# Substitutions in a minibinder against a Moorena RNase H type-1 domain-containing protein

Target, an RNase H type-1 domain-containing protein from Moorena: MTDKSNNLAIIHFDGVSKKRTNQSACAAIIQYQGEVYPVSQYLGFTTQNQTEYMGLILGLQKTLKLGAKQAKIYGDCEVVINQLHGDYMVKNNNLVTFHTRAKTLLDKLDFYELIWINKTQNLEADQLANDCIDLEKSQK

Starting binder: SPTEEDKEEFVNYARTMVFLAWTYEEPATPVIGDFENRVRSLKEQGLPKDFLEEAIKKVKEILADNKRKGAPEEKLEIVRKFIEILKKFAQ

Co-folded model of the target and the binder:
Amino acid sequence: MTDKSNNLAIIHFDGVSKKRTNQSACAAIIQYQGEVYPVSQYLGFTTQNQTEYMGLILGLQKTLKLGAKQAKIYGDCEVVINQLHGDYMVKNNNLVTFHTRAKTLLDKLDFYELIWINKTQNLEADQLANDCIDLEKSQK
Amino acid sequence: SPTEEDKEEFVNYARTMVFLAWTYEEPATPVIGDFENRVRSLKEQGLPKDFLEEAIKKVKEILADNKRKGAPEEKLEIVRKFIEILKKFAQ
Repeated sequence: MTDKSNNLAIIHFDGVSKKRTNQSACAAIIQYQGEVYPVSQYLGFTTQNQTEYMGLILGLQKTLKLGAKQAKIYGDCEVVINQLHGDYMVKNNNLVTFHTRAKTLLDKLDFYELIWINKTQNLEADQLANDCIDLEKSQK
Repeated sequence: SPTEEDKEEFVNYARTMVFLAWTYEEPATPVIGDFENRVRSLKEQGLPKDFLEEAIKKVKEILADNKRKGAPEEKLEIVRKFIEILKKFAQ
């Protein structure tokens, strides 16, 4: 009997866009086979939705590189989650390319669930994105 | 009329498209083509030249930083393609 939990990745993704300072970063935390893999990227000024999509894309890319075939994916951005579920249309031309890339990566999995969660349930990913911004600031 | 916020938005769009292109395992032809088509459309709608010039500056910073950090030549070449597109529409 196959233990599906050994082949299942858990992904929490987030994006932080600080309008006041024009700084943004994305992050994801992947849990796979008992290990934790944080990824993040400083993006400069970008929109919240683009930042969230990049967090998902980074998390998926890492997950696939680790060899995972199944994932449960948690994010706190309703727009991104619902656009990927097909419940929202992607009308913004600036988002279409991000949506297409995310769908391409998701389609490489044998199984996935996209689960919208409250921001208070996503604090580790949020902190990772904020840490990324803070690190970028300290290197100036 | 175009604002400083509009310029920052375009510049960040260009930067994030570089990052998106890097997520592909092979040459990022779809993203690069999509970017070129978008820039062409914006130019036809009156995209200011100084937006393109600022984007060139900021994408060159990505190139320089990643070259200093020893990034693979494949990743650097992707960035150069974005710069070429921006320069094409800035002239």

Every structure and effect described here is computed, and none has been confirmed by experiment.

## Round 1: T23→L

What is the expected effect of the binder substitution T23→L on binding?

Prediction: Binding diminishes, so the starting design remains the reference, the best design so far.

In the binder's first helix, T23 rests against target I57 and hydrogen-bonds to target R101, while its backbone bonds to target Q61 and R101. Leucine is larger and lacks a hydroxyl, which might disturb this arrangement. The variant cannot be placed reliably on the target, so its contacts are unknown.

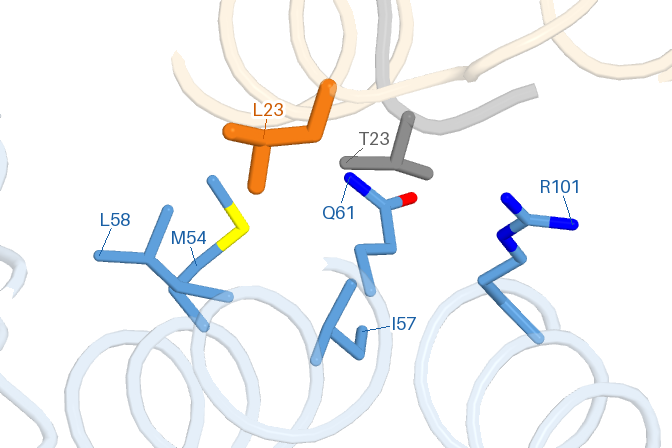
T23→L, with the old side chain in gray, the new one in orange and target M54, I57, L58, Q61 and R101 in blue. The close-ups each come from a single predicted structure, whose polar contacts are dashed; the text follows the consensus of the predictions, so the two can differ.

## Round 2: T23→D

Does the binder bind the target better with T23→D?

Prediction: No, worse. The reference keeps T23.

Aspartate can accept hydrogen bonds, but it lacks threonine's methyl group and brings a charge close to the hydrophobic target I57. Burying that charge may cost more than any attraction to target R101 repays, although there is no dependable model of this complex to check.

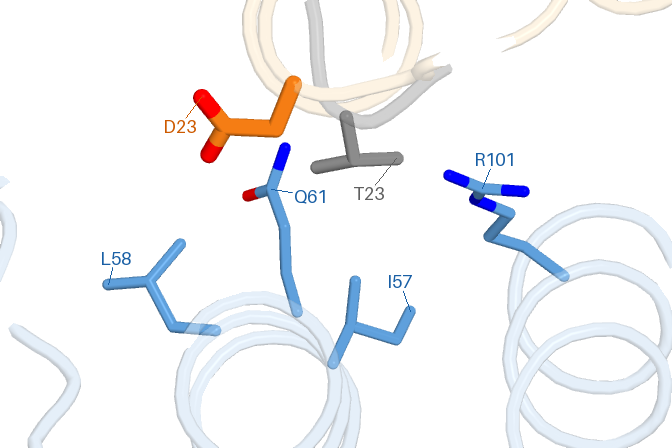
T23→D, laid onto the reference pose, beside target I57, L58, Q61 and R101.

## Round 3: T23→Q

Is binding better after T23→Q, or not?

Prediction: It is worse, and the reference stands.

Glutamine is neutral and polar like threonine, but longer and more flexible. Its binding arrangement is also uncertain. With hydrophobic, charged and polar replacements all falling short, threonine's compact shape seems to matter in these particular surroundings.

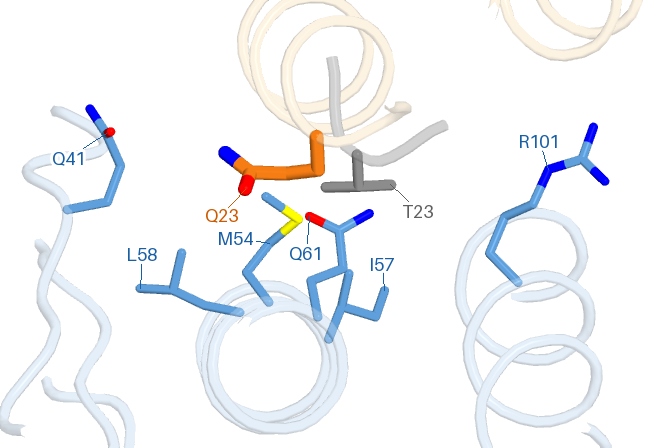
T23→Q near target Q41, M54, I57, Q61 and R101.

## Round 4: L20→Y

Does the L20→Y variant bind the target less well than the reference?

Prediction: Yes, less well. L20 stays.

From the first helix, binder L20 nestles among target M54, T97, F98 and R101. Methionine, phenylalanine and the carbon portions of the other two make a suitable home for leucine. Tyrosine's rigid ring and hydroxyl may be too long and polar there, though the variant yields no trustworthy pose.

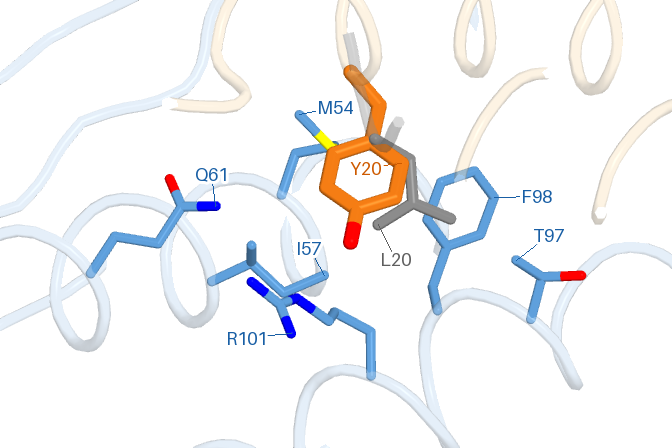
L20→Y among target M54, T97, F98 and R101.

## Round 5: T16→W

Is the T16→W variant likely to gain or lose affinity for the target?

Prediction: It is likely to lose affinity and is set aside.

Binder T16 lies one helical turn from L20, against target T46 and F98. Tryptophan is much bulkier and could hold the helix away from this surface. Crowding is only an inference, because the variant's position on the target is unresolved.

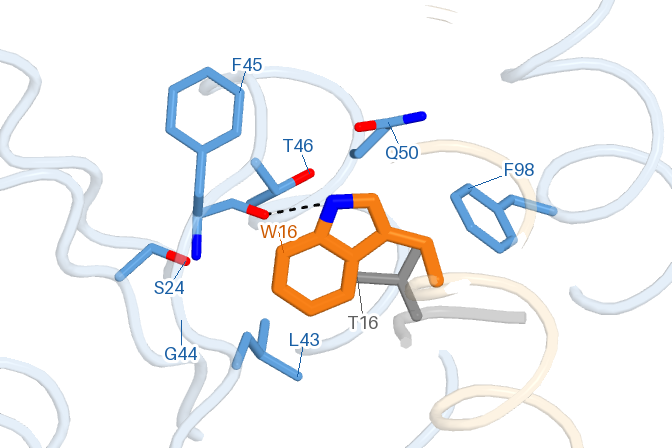
T16→W with target L43, F45, T46, Q50 and F98.

## Round 6: Y13→G

What is the binding consequence of Y13→G?

Prediction: None. The reference retains Y13.

This first-helix tyrosine leans on target N94, whereas glycine makes no lasting contact. Removing the whole ring at no apparent cost suggests that this contact contributes little.

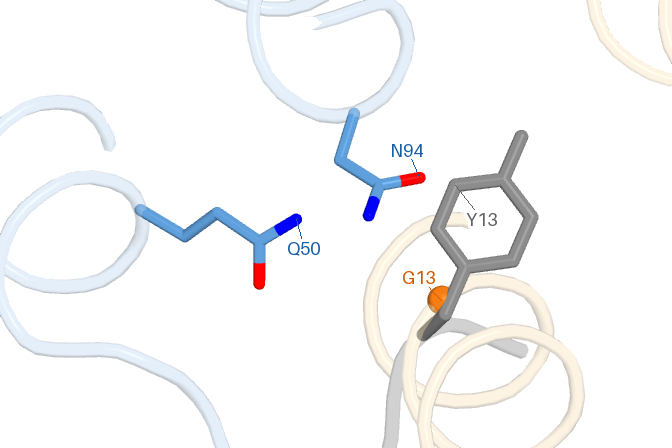
Y13→G beside target Q50 and N94.

## Round 7: Y24→I

Briefly, how is Y24→I expected to affect binding?

Prediction: It enhances binding, and this variant becomes the reference.

Binder position 24 sits in the loop after the first helix, and both side chains lie against target R101. The differences appear nearby. Binder L20 trades target T97 for I57, and binder R15 gains a hydrogen bond to the backbone of target F45. Binder T23 reaches target L58 while losing its backbone bond to R101. The smaller isoleucine may let the helix settle more comfortably onto the target's hydrophobic patch.

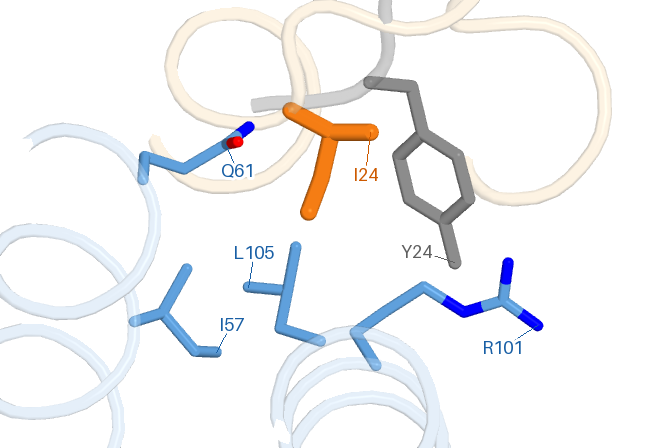
Y24→I near target I57, Q61, R101 and L105.

## Round 8: R15→K

Does the binder hold the target better with R15→K?

Prediction: No, about the same. R15 stays.

In the first helix, R15 lies against target F45 and hydrogen-bonds to its backbone. Lysine keeps the positive charge but only grazes F45. Other contacts shift: binder T23 gains a hydrogen bond to target Q41, for example, while binder T16 loses one to target T46. The gains and losses may roughly cancel.

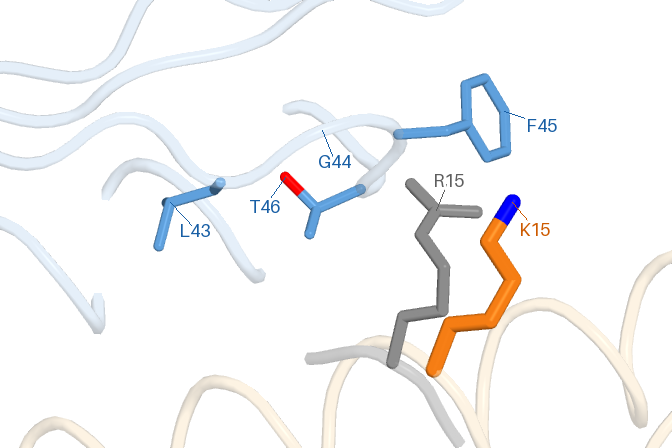
R15→K alongside target L43, G44, F45 and T46.

## Round 9: T23→L

With I24 now in the binder, is binding better after T23→L, or not?

Prediction: It is essentially unchanged, so the reference keeps threonine.

Leucine preserves the contacts with target I57 and L58 and the backbone bond to target Q61, and it also reaches target M54. Binder E25, meanwhile, loses touch with Q61. The same substitution is unfavorable in round 1, so the smaller neighbor at position 24 may be what makes leucine tolerable.

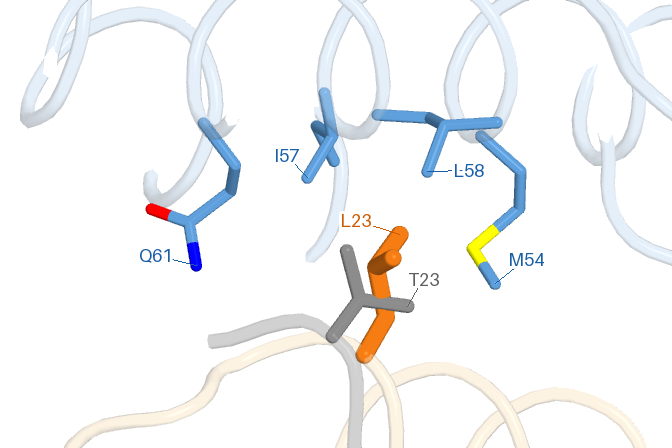
T23→L against target M54, I57, L58 and Q61.

## Round 10: E25→K

Does the E25→K variant bind less well than the reference?

Prediction: Yes, less well. E25 is retained.

Binder E25, in the loop, rests on target Q61, and lysine finds no consistent partner. The substitution also reverses the charge near target K65. Both the lost contact and repulsion between the lysines could contribute.

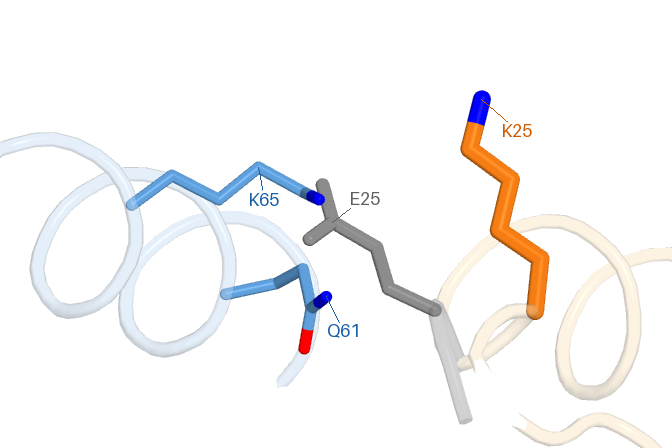
E25→K with target Q61 and K65.

## Round 11: I24→F

Is affinity likely to rise or fall with I24→F?

Prediction: It is likely to fall, leaving I24 in the reference.

Phenylalanine touches target R101 as isoleucine does, but binder T23 loses its contact with target L58. Both tyrosine and phenylalanine trail isoleucine at this loop position, which points to the aromatic ring, more than the hydroxyl, as the likely difficulty.

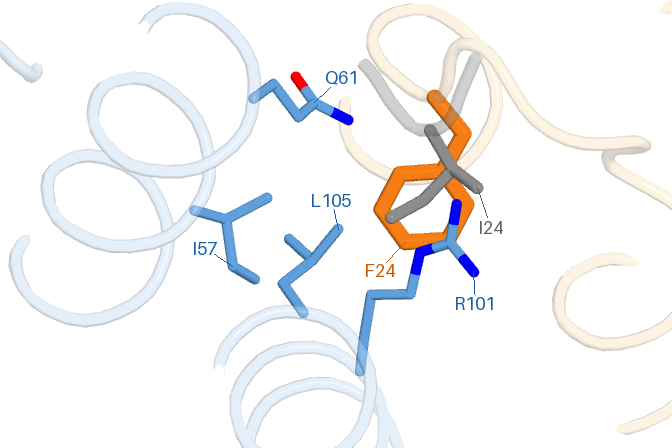
I24→F beside target I57, Q61, R101 and L105.

## Round 12: W22→L

What does W22→L do for binding?

Prediction: Improvement, and a large one. The reference now carries W22→L/Y24→I.

Neither residue at this first-helix position makes sustained contact with the target. Elsewhere, binder T16 gains packing against target T46, T23 meets target M54, and the E25 backbone bonds to target Q61. Other contacts disappear, including a hydrogen bond from binder E9 to target N94. Removing the large ring may alter the binder's own packing, but the contacts do not explain the size of the gain.

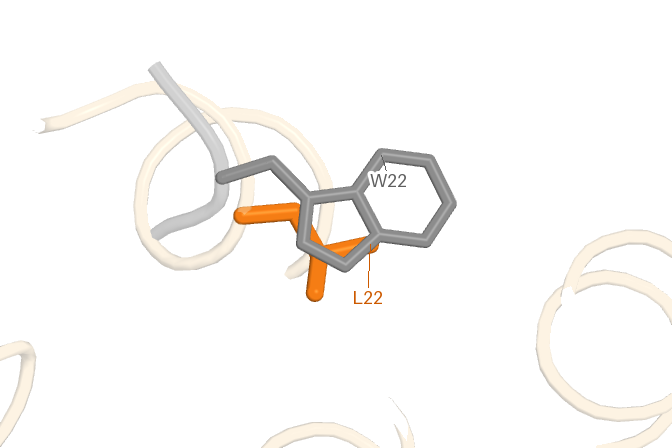
W22→L, with no target residue close enough to be drawn.

## Round 13: F19→A

What effect on binding is expected from F19→A?

Prediction: No appreciable effect. The reference keeps F19.

From the first helix, F19 presses against L43 on a target strand. Alanine only brushes target Q41, L43 and M54, and binder R15 loses its hydrogen bond to the L43 backbone. The ring appears dispensable, perhaps because its bulk costs about as much as its contact provides.

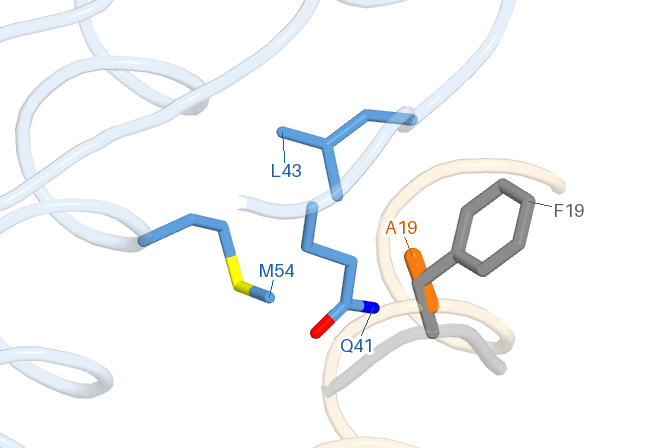
F19→A near target Q41, L43 and M54.

## Round 14: T16→G

Does the binder bind the target better with T16→G?

Prediction: Yes, better. T16→G joins the reference.

Binder T16 hydrogen-bonds to target T46 and sits against T46, Q50 and F98, all of which glycine merely skims. Binder E25 gains contact with target K65, while binder M17 loses target F98. Glycine usually destabilizes a helix, and the local contacts offer no clear reason for a gain. Together with the tryptophan result, however, the outcome suggests that space here is tight.

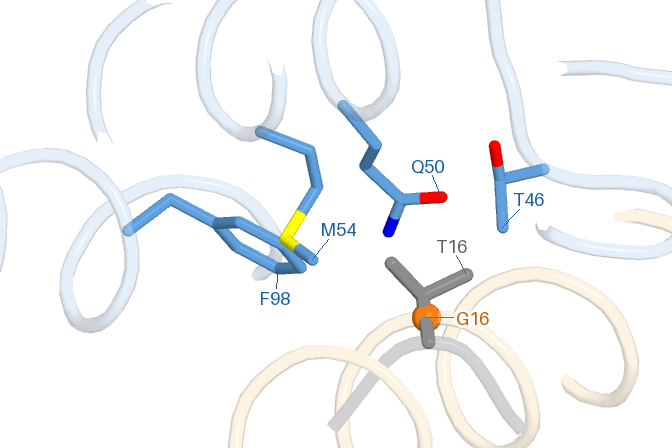
T16→G facing target T46, Q50, M54 and F98.

## Round 15: F19→A

With G16 in the binder, is binding better after F19→A, or not?

Prediction: Better, yes. F19→A is carried forward.

The ring's packing against target L43 gives way to light contact with target L43, T46 and M54, and the backbone of binder N12 gains a hydrogen bond to target Q50. The reference differs from that of round 13 only at position 16, so the benefit depends on that change. Small residues at both 16 and 19 may let this face of the helix approach more closely.

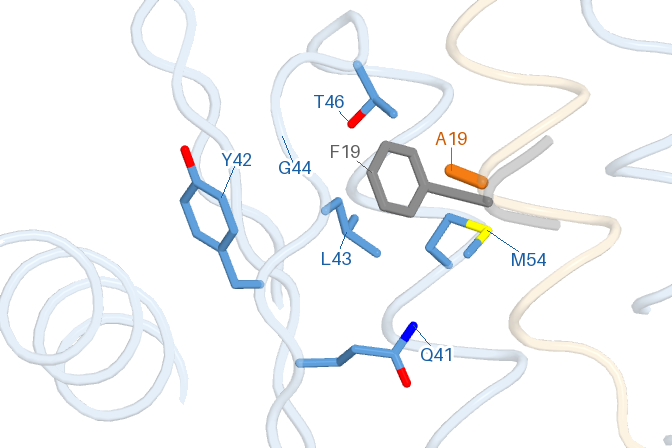
F19→A beside target Q41, L43, T46 and M54.

## Round 16: I24→R

Does the I24→R variant bind the target less well than the reference?

Prediction: Yes, far less well. I24 stays.

In the reference, binder I24 only lightly touches target I57, Q61 and R101, and arginine keeps no stable contact. Binder E26 gains packing against target R101, but L20 loses it, and binder T23 parts from target Q41 and M54. A positive charge near R101 may repel it and unsettle the neighboring interface.

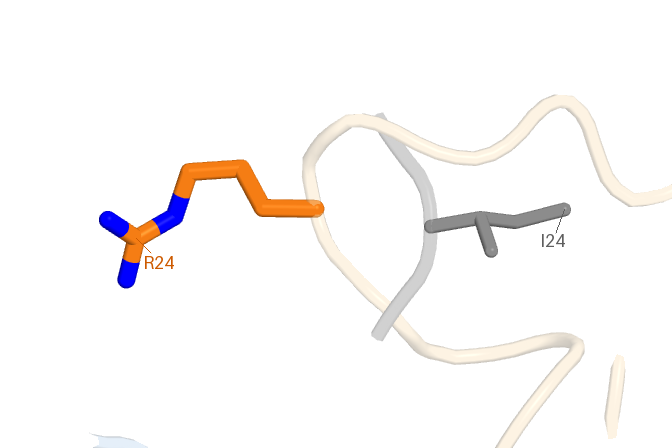
I24→R, with the old binder laid onto the new pose and no target residue near enough to be drawn.

## The resulting design

The best design overall carries T16→G/F19→A/W22→L/Y24→I. It is predicted to bind far better than the start, with a confidently modelled interface.

Final binder: SPTEEDKEEFVNYARGMVALALTIEEPATPVIGDFENRVRSLKEQGLPKDFLEEAIKKVKEILADNKRKGAPEEKLEIVRKFIEILKKFAQ

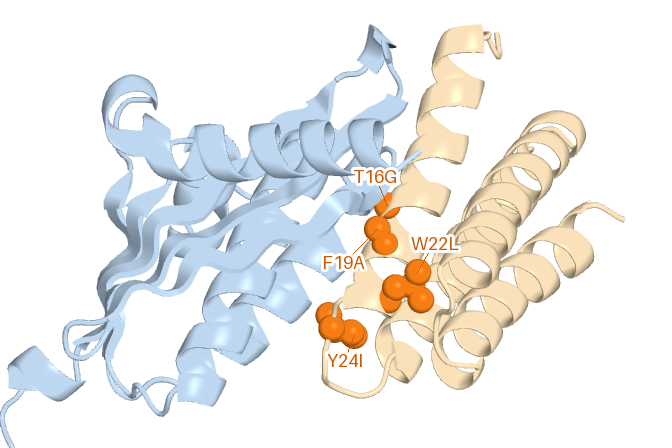
The final complex, with the target in pale blue, the binder in pale orange and the side chains that differ from the start as orange spheres.

## What this target wants from a binder

The predictions favor an interface built on the binder's first helix. Leucine suits position 20, among target M54, T97, F98 and R101. Threonine suits position 23, near target Q41, M54 and Q61, although leucine does as well once I24 is present. Glycine at 16 and alanine at 19 are favored together, and leucine is strongly preferred to tryptophan at 22, probably for indirect reasons. Binder positions 13 and 15 tolerate the replacements tried.

In the following loop, the predictions favor a branched aliphatic residue at 24 and an acidic one at 25, which forms a salt bridge with target K65 in the final model. Binder E26 pairs with target R101 and K108, and binder V31, D34 and R38 add contacts from the second helix, though none of these is tested by substitution.

The predictions argue against great bulk at binder position 16, tyrosine at 20, aromatic rings at 24 and positive charge at 24 or 25. Aspartate and glutamine at 23 are also disfavored, at least in the starting design.